The target was a histidine kinase from Donghicola eburneus.

Target sequence: MPYSVRIANRFLNHDVLAPLKMSRGALEMATESADADTRELLEIVMARLERISDDIESFAQVGLGALPPRLTSAGTLMSAGDRALARHFENTSFTMYAVDDLSIPSETLYAVIDSVMMRCSAKKLASRADVLLDVDSLNIVLTLQAEGTAPDAFAGRATSGTAKGTFLEEWTNVLLLRHGISLNLTWRAPE

Starting minibinder sequence: RRRRDRDDDRARRRFERERDDAKILIRFLRIILAEAAAMIKLIIKILSSSPSSDSSEYAKVLKNILKPIGNIPKLVDLLKEDD

A model of the two together, with the target as the first chain:
Amino acid sequence: MPYSVRIANRFLNHDVLAPLKMSRGALEMATESADADTRELLEIVMARLERISDDIESFAQVGLGALPPRLTSAGTLMSAGDRALARHFENTSFTMYAVDDLSIPSETLYAVIDSVMMRCSAKKLASRADVLLDVDSLNIVLTLQAEGTAPDAFAGRATSGTAKGTFLEEWTNVLLLRHGISLNLTWRAPE
Amino acid sequence: RRRRDRDDDRARRRFERERDDAKILIRFLRIILAEAAAMIKLIIKILSSSPSSDSSEYAKVLKNILKPIGNIPKLVDLLKEDD
């Protein structure tokens, strides 16, 4: 792991994440003490802060793809994919065509799926997400069930979710590149 | 000699990767931590506007989080020294 990544991870864990976690009790009490209008605003901003905190934590675990190659069981990969999808949808599936171990850390798969879902704003545009990991080609096929007029179809590239302009898109592309993973995103018309 | 050429090529590719990694890392720190600081500042503003006296104490706790985030420029300088 590069020295700069180790320094940044130490800073993120000790100087950012830990103080945020220690402050959670105070934030919850402040929200409970607030009037209804103030509580509504606090809940919105706190939810955004919690998402940012989760993104920082994922980055601290995965880095820039500096995790060593590790054979990961199909069961572990399926669990990671299911967890990442469940953060964004009630109706999900994660399928793998093979049961062989893959040289993909489960934390990396989680970060990729979670980051793509968040940037696509899927909670407002889609009712379900179906993910297929094609083991032979290391290709992730992500299919989103549109709730209304589907966005223009993508050729399945993660970069097509640039609407938020966040680092998470670039970070996802680095992870995909360094692990030799391709991503294809497809929209399915509403039922 | 061919071995030396291969060793030089590996060293050059490693340097280029580390340089590119440092650029990406600096952008992450600037973007994502600025978003975190903005949300914390907004929470502090909301709490400071509240009529509750307890809100002032919660705001003080949150201001302590902003101090480490303000050290981002120093951390960025340290990361650039690896170039």
């Amino acid at each position: 792991m590069p020295y700069s990544v180790r320094i940044a991870n130490r800073f993120l864990n000790h100087d950012v994440l830990a103080p945020l976690k220690m402050s959670r009790g105070a934030l919850e009490m402040a929200t409970e003490s607030a009037d209804a209008d103030t509580r509504e605003l606090l809940e919105i901003v706190m939810a955004r802060l919690e998402r940012i905190s989760d993104d920082i934590e994922s980055f601290a675990q995965v880095g820039l793809g500096a995790l060593p190659p590790r054979l990961t069981s199909a069961g572990t990969l399926m669990s990671a994919g299911d967890r990442a999808l469940a953060r964004h949808f009630e109706n999900t599936s994660f399928t793998m065509y093979a049961v062989d171990d893959l040289s993909i850390p489960s934390e990396t798969l989680y970060a990729v799926i979670d980051s793509v879902m968040m940037r696509c704003s899927a909670k407002k545009l889609a009712s379900r997400a179906d993910v297929l990991l094609d083991v032979d080609s290391l290709n992730i096929v992500l299919t989103l069930q549109a709730e209304g007029t589907a966005p223009d179809a993508f050729a399945g590239r993660a970069t097509s979710g640039t609407a938020k302009g966040t680092f998470l898109e670039e970070w996802t592309n680095v992870l995909l590149l360094r692990h030799g993973i391709s991503l294809n995103l497809t929209w399915r018309a509403p039922e | 000699r061919r071995r030396r050429d291969r060793d030089d090529d590996r060293a050059r590719r490693r340097f280029e990767r580390e340089r590119d990694d440092a650029k990406i890392l600096i952008r992450f720190l600037r973007i994502i931590l600025a978003e975190a600081a903005a949300m914390i500042k907004l929470i502090i503003k909301i709490l400071s506007s509240s009529p509750s006296s307890d809100s002032s104490e919660y705001a003080k706790v949150l201001k302590n989080i902003l101090k480490p985030i303000g050290n981002i420029p120093k951390l960025v300088d340290l990361l650039k020294e690896d170039d």

Every gain, loss and unchanged result below, like every structure, was computed rather than measured.

## Variant 1

The combination p.Glu35Leu + p.Tyr58Val + p.Leu62Ile was predicted to impair binding severely, so the starting design remained the template. Binder Tyr58 had rested against target Ala26, Met29 and Ala30, and binder Leu62 against target Leu27, while Glu35 had only grazed target Ile52. The variant could not be placed reliably on the target. Losing the broad tyrosine ring was one plausible cause, but the three effects could not be separated.

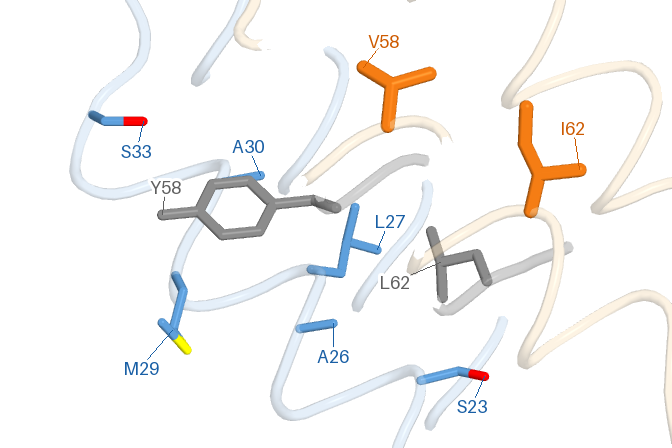
Substitutions p.Tyr58Val + p.Leu62Ile, with old side chains in gray, new ones in orange and target residues, including Ala26, Leu27, Met29 and Ala30, in blue. In every panel, a dashed line is a polar contact in that particular model; only those that persist from model to model count as bonds in the text.

## Variant 2

Predicted binding improved with p.Ala22Thr + p.Leu25Ile + p.Pro68Ile, which became the template. In the binder's second helix, Pro68 had lain against target Asp15, whereas Ile68, in a shifted pose, met target Val16, Pro19 and Leu20. In its first helix, Ile25 kept target Val5, Ala8 and Phe59 and added Ser4, which binder Thr22 also brushed. Matching isoleucine to a nonpolar patch may have helped, although position 68 was not tested alone.

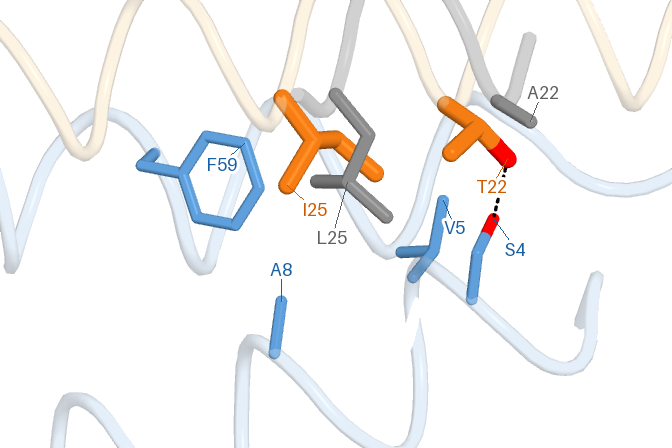
Substitutions p.Ala22Thr + p.Leu25Ile beside target Ser4, Val5, Ala8 and Phe59.

## Variant 3

The pair p.Ile24Leu + p.Leu75Lys was predicted to impair binding and was dropped. As the pose moved, binder position 24 kept target Phe167 but exchanged Trp171 for Leu64 and Glu170. Binder Lys75 stayed on target Phe11 and added a salt bridge to Asp15. A charge beside that aromatic ring may have cost more than the bridge returned, though either substitution could have been responsible.

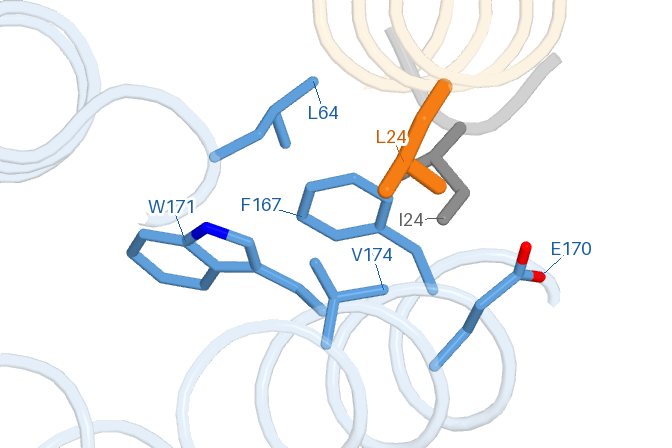
Substitution p.Ile24Leu among target Leu64, Phe167, Glu170 and Trp171.

## Variant 4

Together, p.Ala36Leu + p.Leu78Phe were predicted to improve binding, and both entered the template. Near the end of the binder's second helix, Phe78 settled against target Ile7, which leucine had scarcely reached. Binder Leu36 lightly touched target Leu20, where alanine had lacked a stable partner. The larger side chains may have filled the interface better, despite lost contacts with target Leu41, Ile44 and Val45.

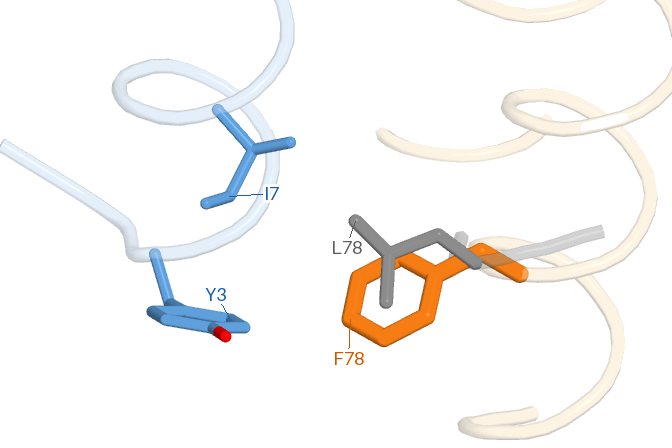
Substitution p.Leu78Phe beside target Tyr3 and Ile7.

## Variant 5

A large loss of predicted binding followed p.Ile43Gln + p.Phe78Trp, and the template stood. The partners were unchanged: binder position 43 still met target Val45, and position 78 still met target Ile7. The contacts therefore did not explain the loss. A polar amide on a nonpolar surface, or an oversized indole ring, could have contributed.

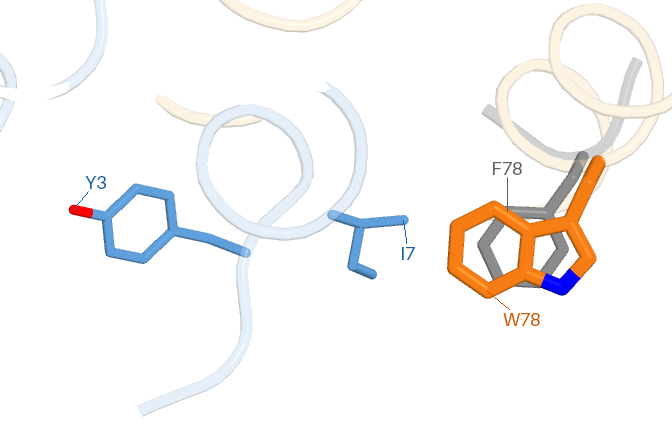
Substitution p.Phe78Trp beside target Tyr3 and Ile7.

## Variant 6

Substitutions p.Asp21Asn + p.Ile43Trp were predicted to impair binding greatly and were discarded. Binder Asp21 had formed a salt bridge with target Arg178, but neutral Asn21 offered it only a hydrogen bond. Binder Trp43 reached beyond target Val45 to Leu27 and Leu42. Meanwhile, binder Glu35 lost its bridge to target Arg48 and approached the like-charged Asp55. Poorer charge pairing and the added bulk were both possible causes.

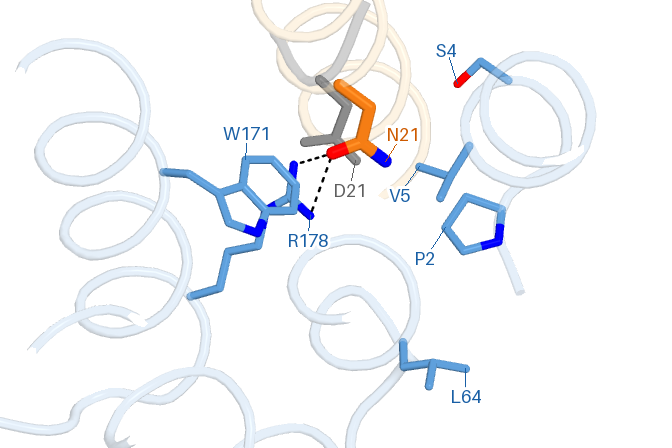
Substitution p.Asp21Asn near target Val5, Leu64, Trp171 and Arg178.

## Variant 7

On its own, p.Ile46Phe was predicted to impair binding sharply, so the template kept isoleucine. Late in the binder's first helix, Ile46 had contacted both target Leu41 and Leu42, whereas phenylalanine retained only Leu41. Binder Glu57 also lost target Met29, while Tyr58 gained target Leu27. Hydrophobicity alone seemed insufficient here, with a branched side chain apparently fitting better than a flat ring.

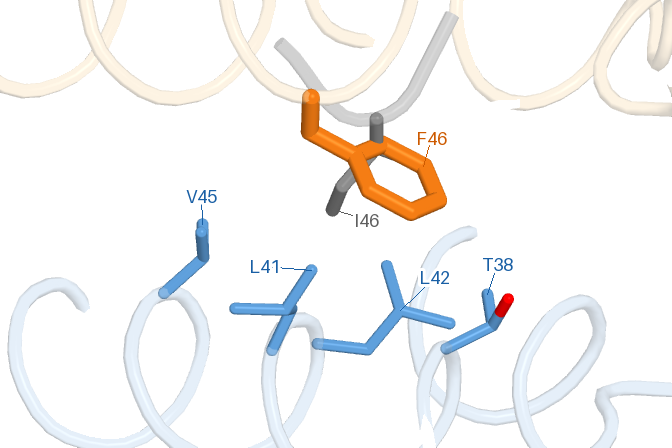
Substitution p.Ile46Phe beside target Thr38, Leu41, Leu42 and Val45.

## Variant 8

With p.Leu75Val, predicted binding was essentially unchanged, and the template retained leucine. Binder Val75 still lay against target Phe11, and binder Leu79 picked up target Ile7. This position appeared to tolerate a smaller nonpolar side chain that preserved the contact with the ring.

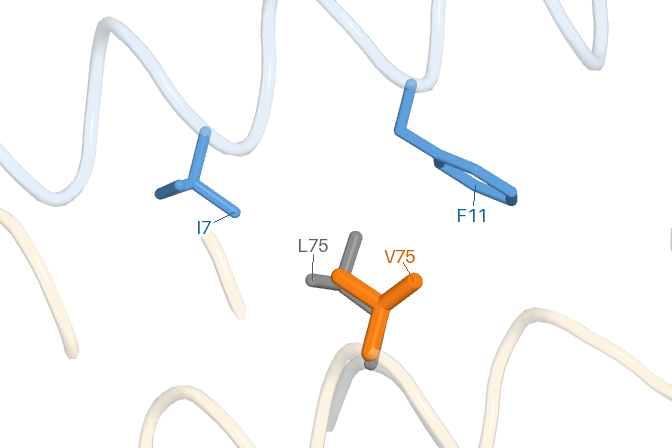
Substitution p.Leu75Val beside target Ile7 and Phe11.

## Variant 9

Introduced alone, p.Ile24Leu was predicted to improve binding and was carried forward. Binder Leu24 kept the contacts that isoleucine had made in this template, with target Leu64, Phe167 and Glu170, and added Trp171. Moving the branch farther from the backbone probably suited this aromatic patch. The result cast suspicion on Lys75 in variant 3, although the template had also changed since then.

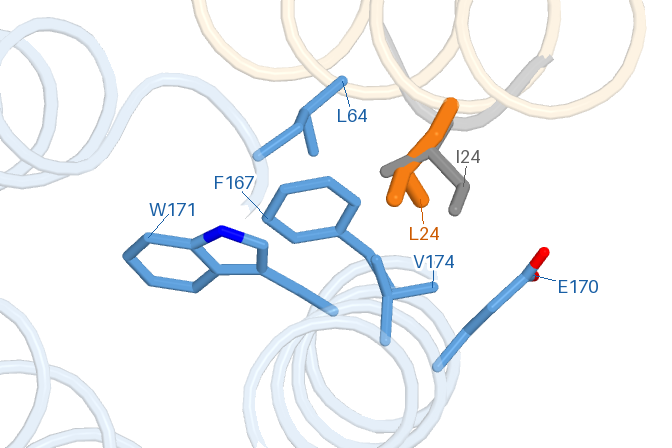
Substitution p.Ile24Leu among target Leu64, Phe167, Glu170, Trp171 and Val174.

## Variant 10

The set p.Arg27Tyr + p.Val61Lys + p.Phe78Ala impaired predicted binding and was not kept. Binder Arg27 had leaned on target Phe167 and paired with Glu170, but tyrosine found no lasting partner. Binder Val61 had covered target Ser23 and Leu27, while lysine merely skimmed Ser23. Binder Ala78 gave up target Ile7 for a faint touch on Tyr3. All three sites lost contacts and the pose shifted, so no single substitution could be blamed.

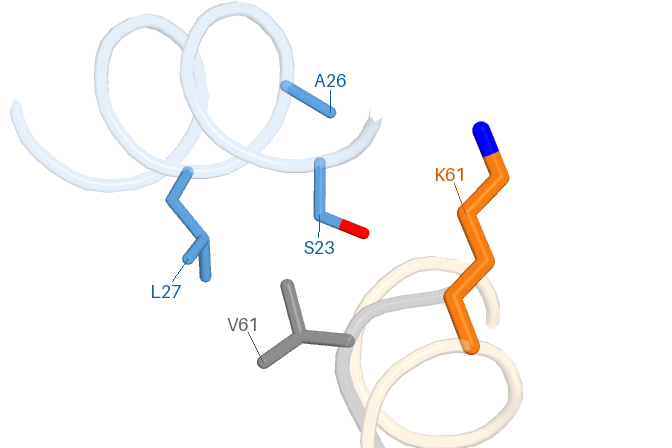
Substitution p.Val61Lys near target Ser23, Ala26 and Leu27.

## Variant 11

Binding was predicted to suffer heavily from p.Ile32Arg + p.Ile43Ala + p.Glu57Lys, leaving the template unchanged. Binder Arg32 traded nonpolar contact with target Ile56 for a salt bridge to Asp55, but also came near the positive Arg51. In the altered pose, binder Ala43 met target Leu41 instead of Val45, and binder Lys57 lost target Ala26 and Met29. The new bridge apparently could not offset the combined repulsion and lost packing.

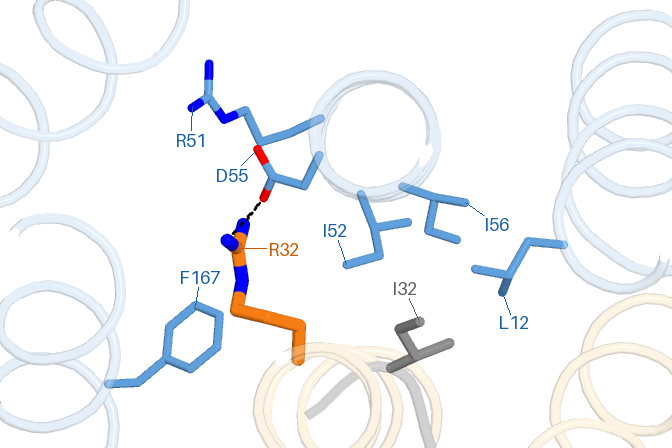
Substitution p.Ile32Arg among target Arg51, Ile52, Asp55 and Ile56.

## Variant 12

The pair p.Arg1Pro + p.Arg17Ile was predicted to impair binding and was set aside. Binder position 1 had no persistent target contact in either form. Binder Arg17, in the first helix, had lain against target Arg178 despite their like charges, and isoleucine lost that contact. Removing an apparent repulsion thus brought no net benefit, perhaps because the long arginine side chain had supplied useful packing.

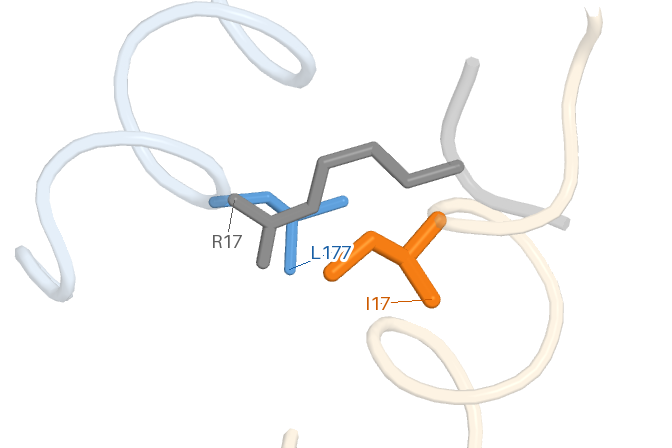
Substitution p.Arg17Ile near target Leu177, with the old binder overlaid on the new pose.

## Variant 13

Shortening one acidic side chain, p.Glu35Asp, was predicted to impair binding, so glutamate stayed. Binder Asp35 kept target Ile52 and the bridge to Arg48, and even added a bridge to Arg51. Farther along the helix, however, binder Asp21 and Leu24 both lost target Leu64, and Leu24 also lost target Phe167. Other contacts formed, but the shorter reach may have drawn the helix away from better packing.

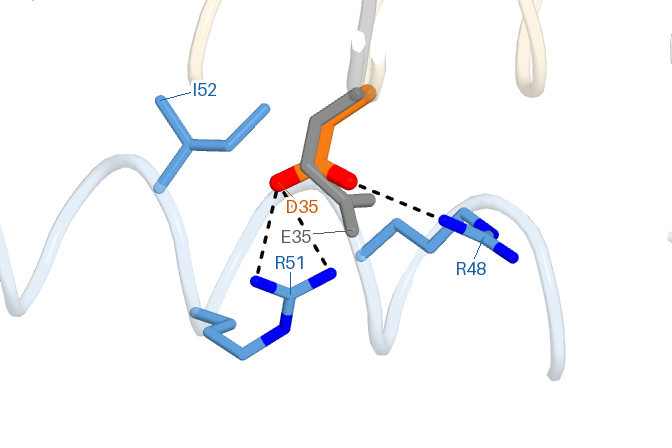
Substitution p.Glu35Asp beside target Arg48, Arg51 and Ile52.

## Variant 14

Predicted binding was impaired by p.Arg17Ile + p.Asp54Asn, and neither was retained. In the binder's loop, Asn54 gained hydrogen bonds to target Ser33 and the Ala30 backbone, where aspartate had made no stable contact. Binder Ile17 hardly reached target Arg178, and binder Glu57 lost target Met29. As in variant 12, replacing Arg17 was a plausible cause, which left the value of Asn54 unresolved.

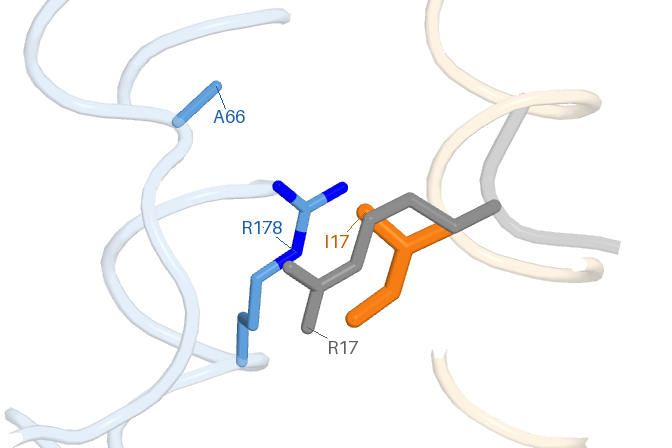
Substitution p.Arg17Ile near target Ala66 and Arg178.

## Variant 15

The combination p.Phe28Arg + p.Glu57Lys + p.Val61Glu was predicted to impair binding severely and was rejected. Binder Phe28 had spanned target Asp55, Ile56, Phe59 and Phe167; arginine kept the latter two and added Trp171 as the pose moved. Binder Lys57 lost its hold on the target, and Glu61 only brushed target Ser23. Placing charges at two formerly nonpolar contacts probably contributed, although none of the substitutions was isolated.

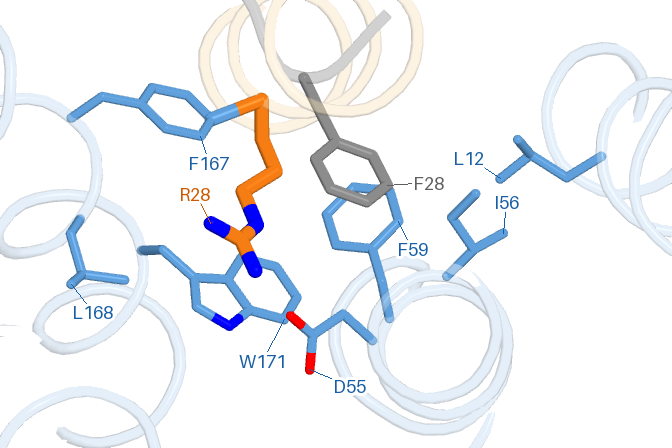
Substitution p.Phe28Arg among target Asp55, Ile56, Phe59, Phe167 and Trp171.

## Variant 16

Substitutions p.Arg17Ile + p.Phe28Leu were predicted to impair binding, and the template was kept. Binder Leu28 held target Phe59 and Phe167 but no longer reached Asp55 or Ile56, suggesting that it covered less surface than the ring. Binder Ile17 did contact target Arg178 this time. Because every variant containing Ile17 had fared worse, the loss could not be assigned to Leu28.

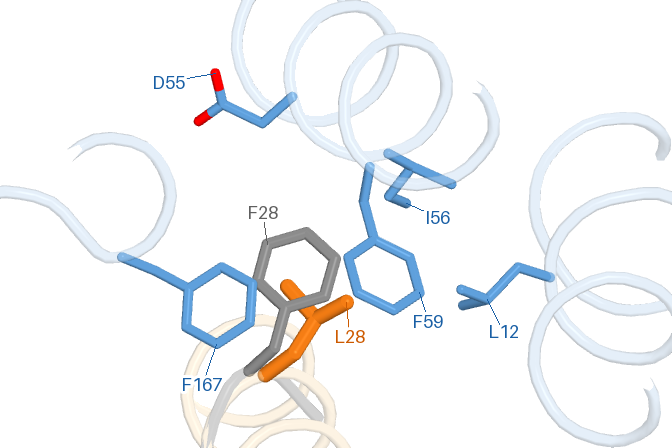
Substitution p.Phe28Leu among target Asp55, Ile56, Phe59 and Phe167.

## The resulting design

Variant 9 was the best overall, with a confidently modelled interface and far better predicted binding than the start. It carried p.Ala22Thr + p.Ile24Leu + p.Leu25Ile + p.Ala36Leu + p.Pro68Ile + p.Leu78Phe.

Final sequence: RRRRDRDDDRARRRFERERDDTKLIIRFLRIILAELAAMIKLIIKILSSSPSSDSSEYAKVLKNILKIIGNIPKLVDFLKEDD

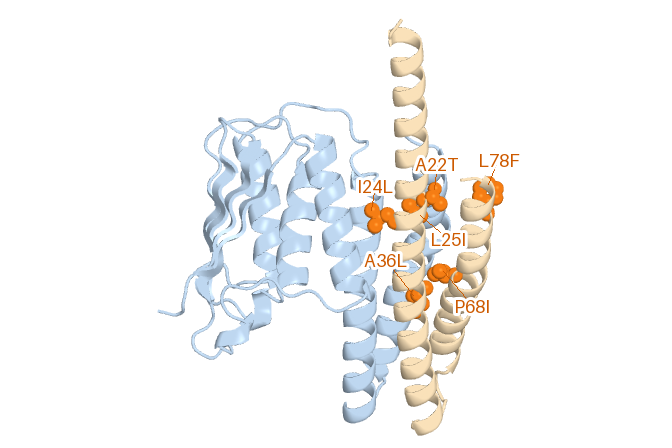
The whole final complex, with the target in pale blue, the binder in pale orange and side chains that differ from the start as orange spheres.

The predictions favored a closely fitted nonpolar face across both binder helices. On the first, Leu24, Ile25, Phe28 and Ile32 covered the target surface around Ile56, Phe59, Leu64, Phe167 and Trp171, while binder Ile43 and Ile46 met target Leu41, Leu42 and Val45. On the second, Tyr58 and Val61 covered target Ala30 and Leu27, Ile68 met target Val16, Pro19 and Leu20, and Phe78 reached target Ile7. Binder Asp21, Arg27 and Glu35 supplied opposite charges for target Arg178, Glu170 and Arg48, respectively.

Single substitutions gave the firmest guidance: the predictions preferred leucine to isoleucine at binder position 24, glutamate to aspartate at 35 and isoleucine to phenylalanine at 46, and accepted leucine or valine at 75. Combined substitutions argued more tentatively against charges at 28, 32, 61 and 75, against polar, tiny or bulky replacements at 43, and against replacing Arg17 with isoleucine. Extra salt bridges or hydrogen bonds did not improve predicted binding in variants that also gave up existing packing.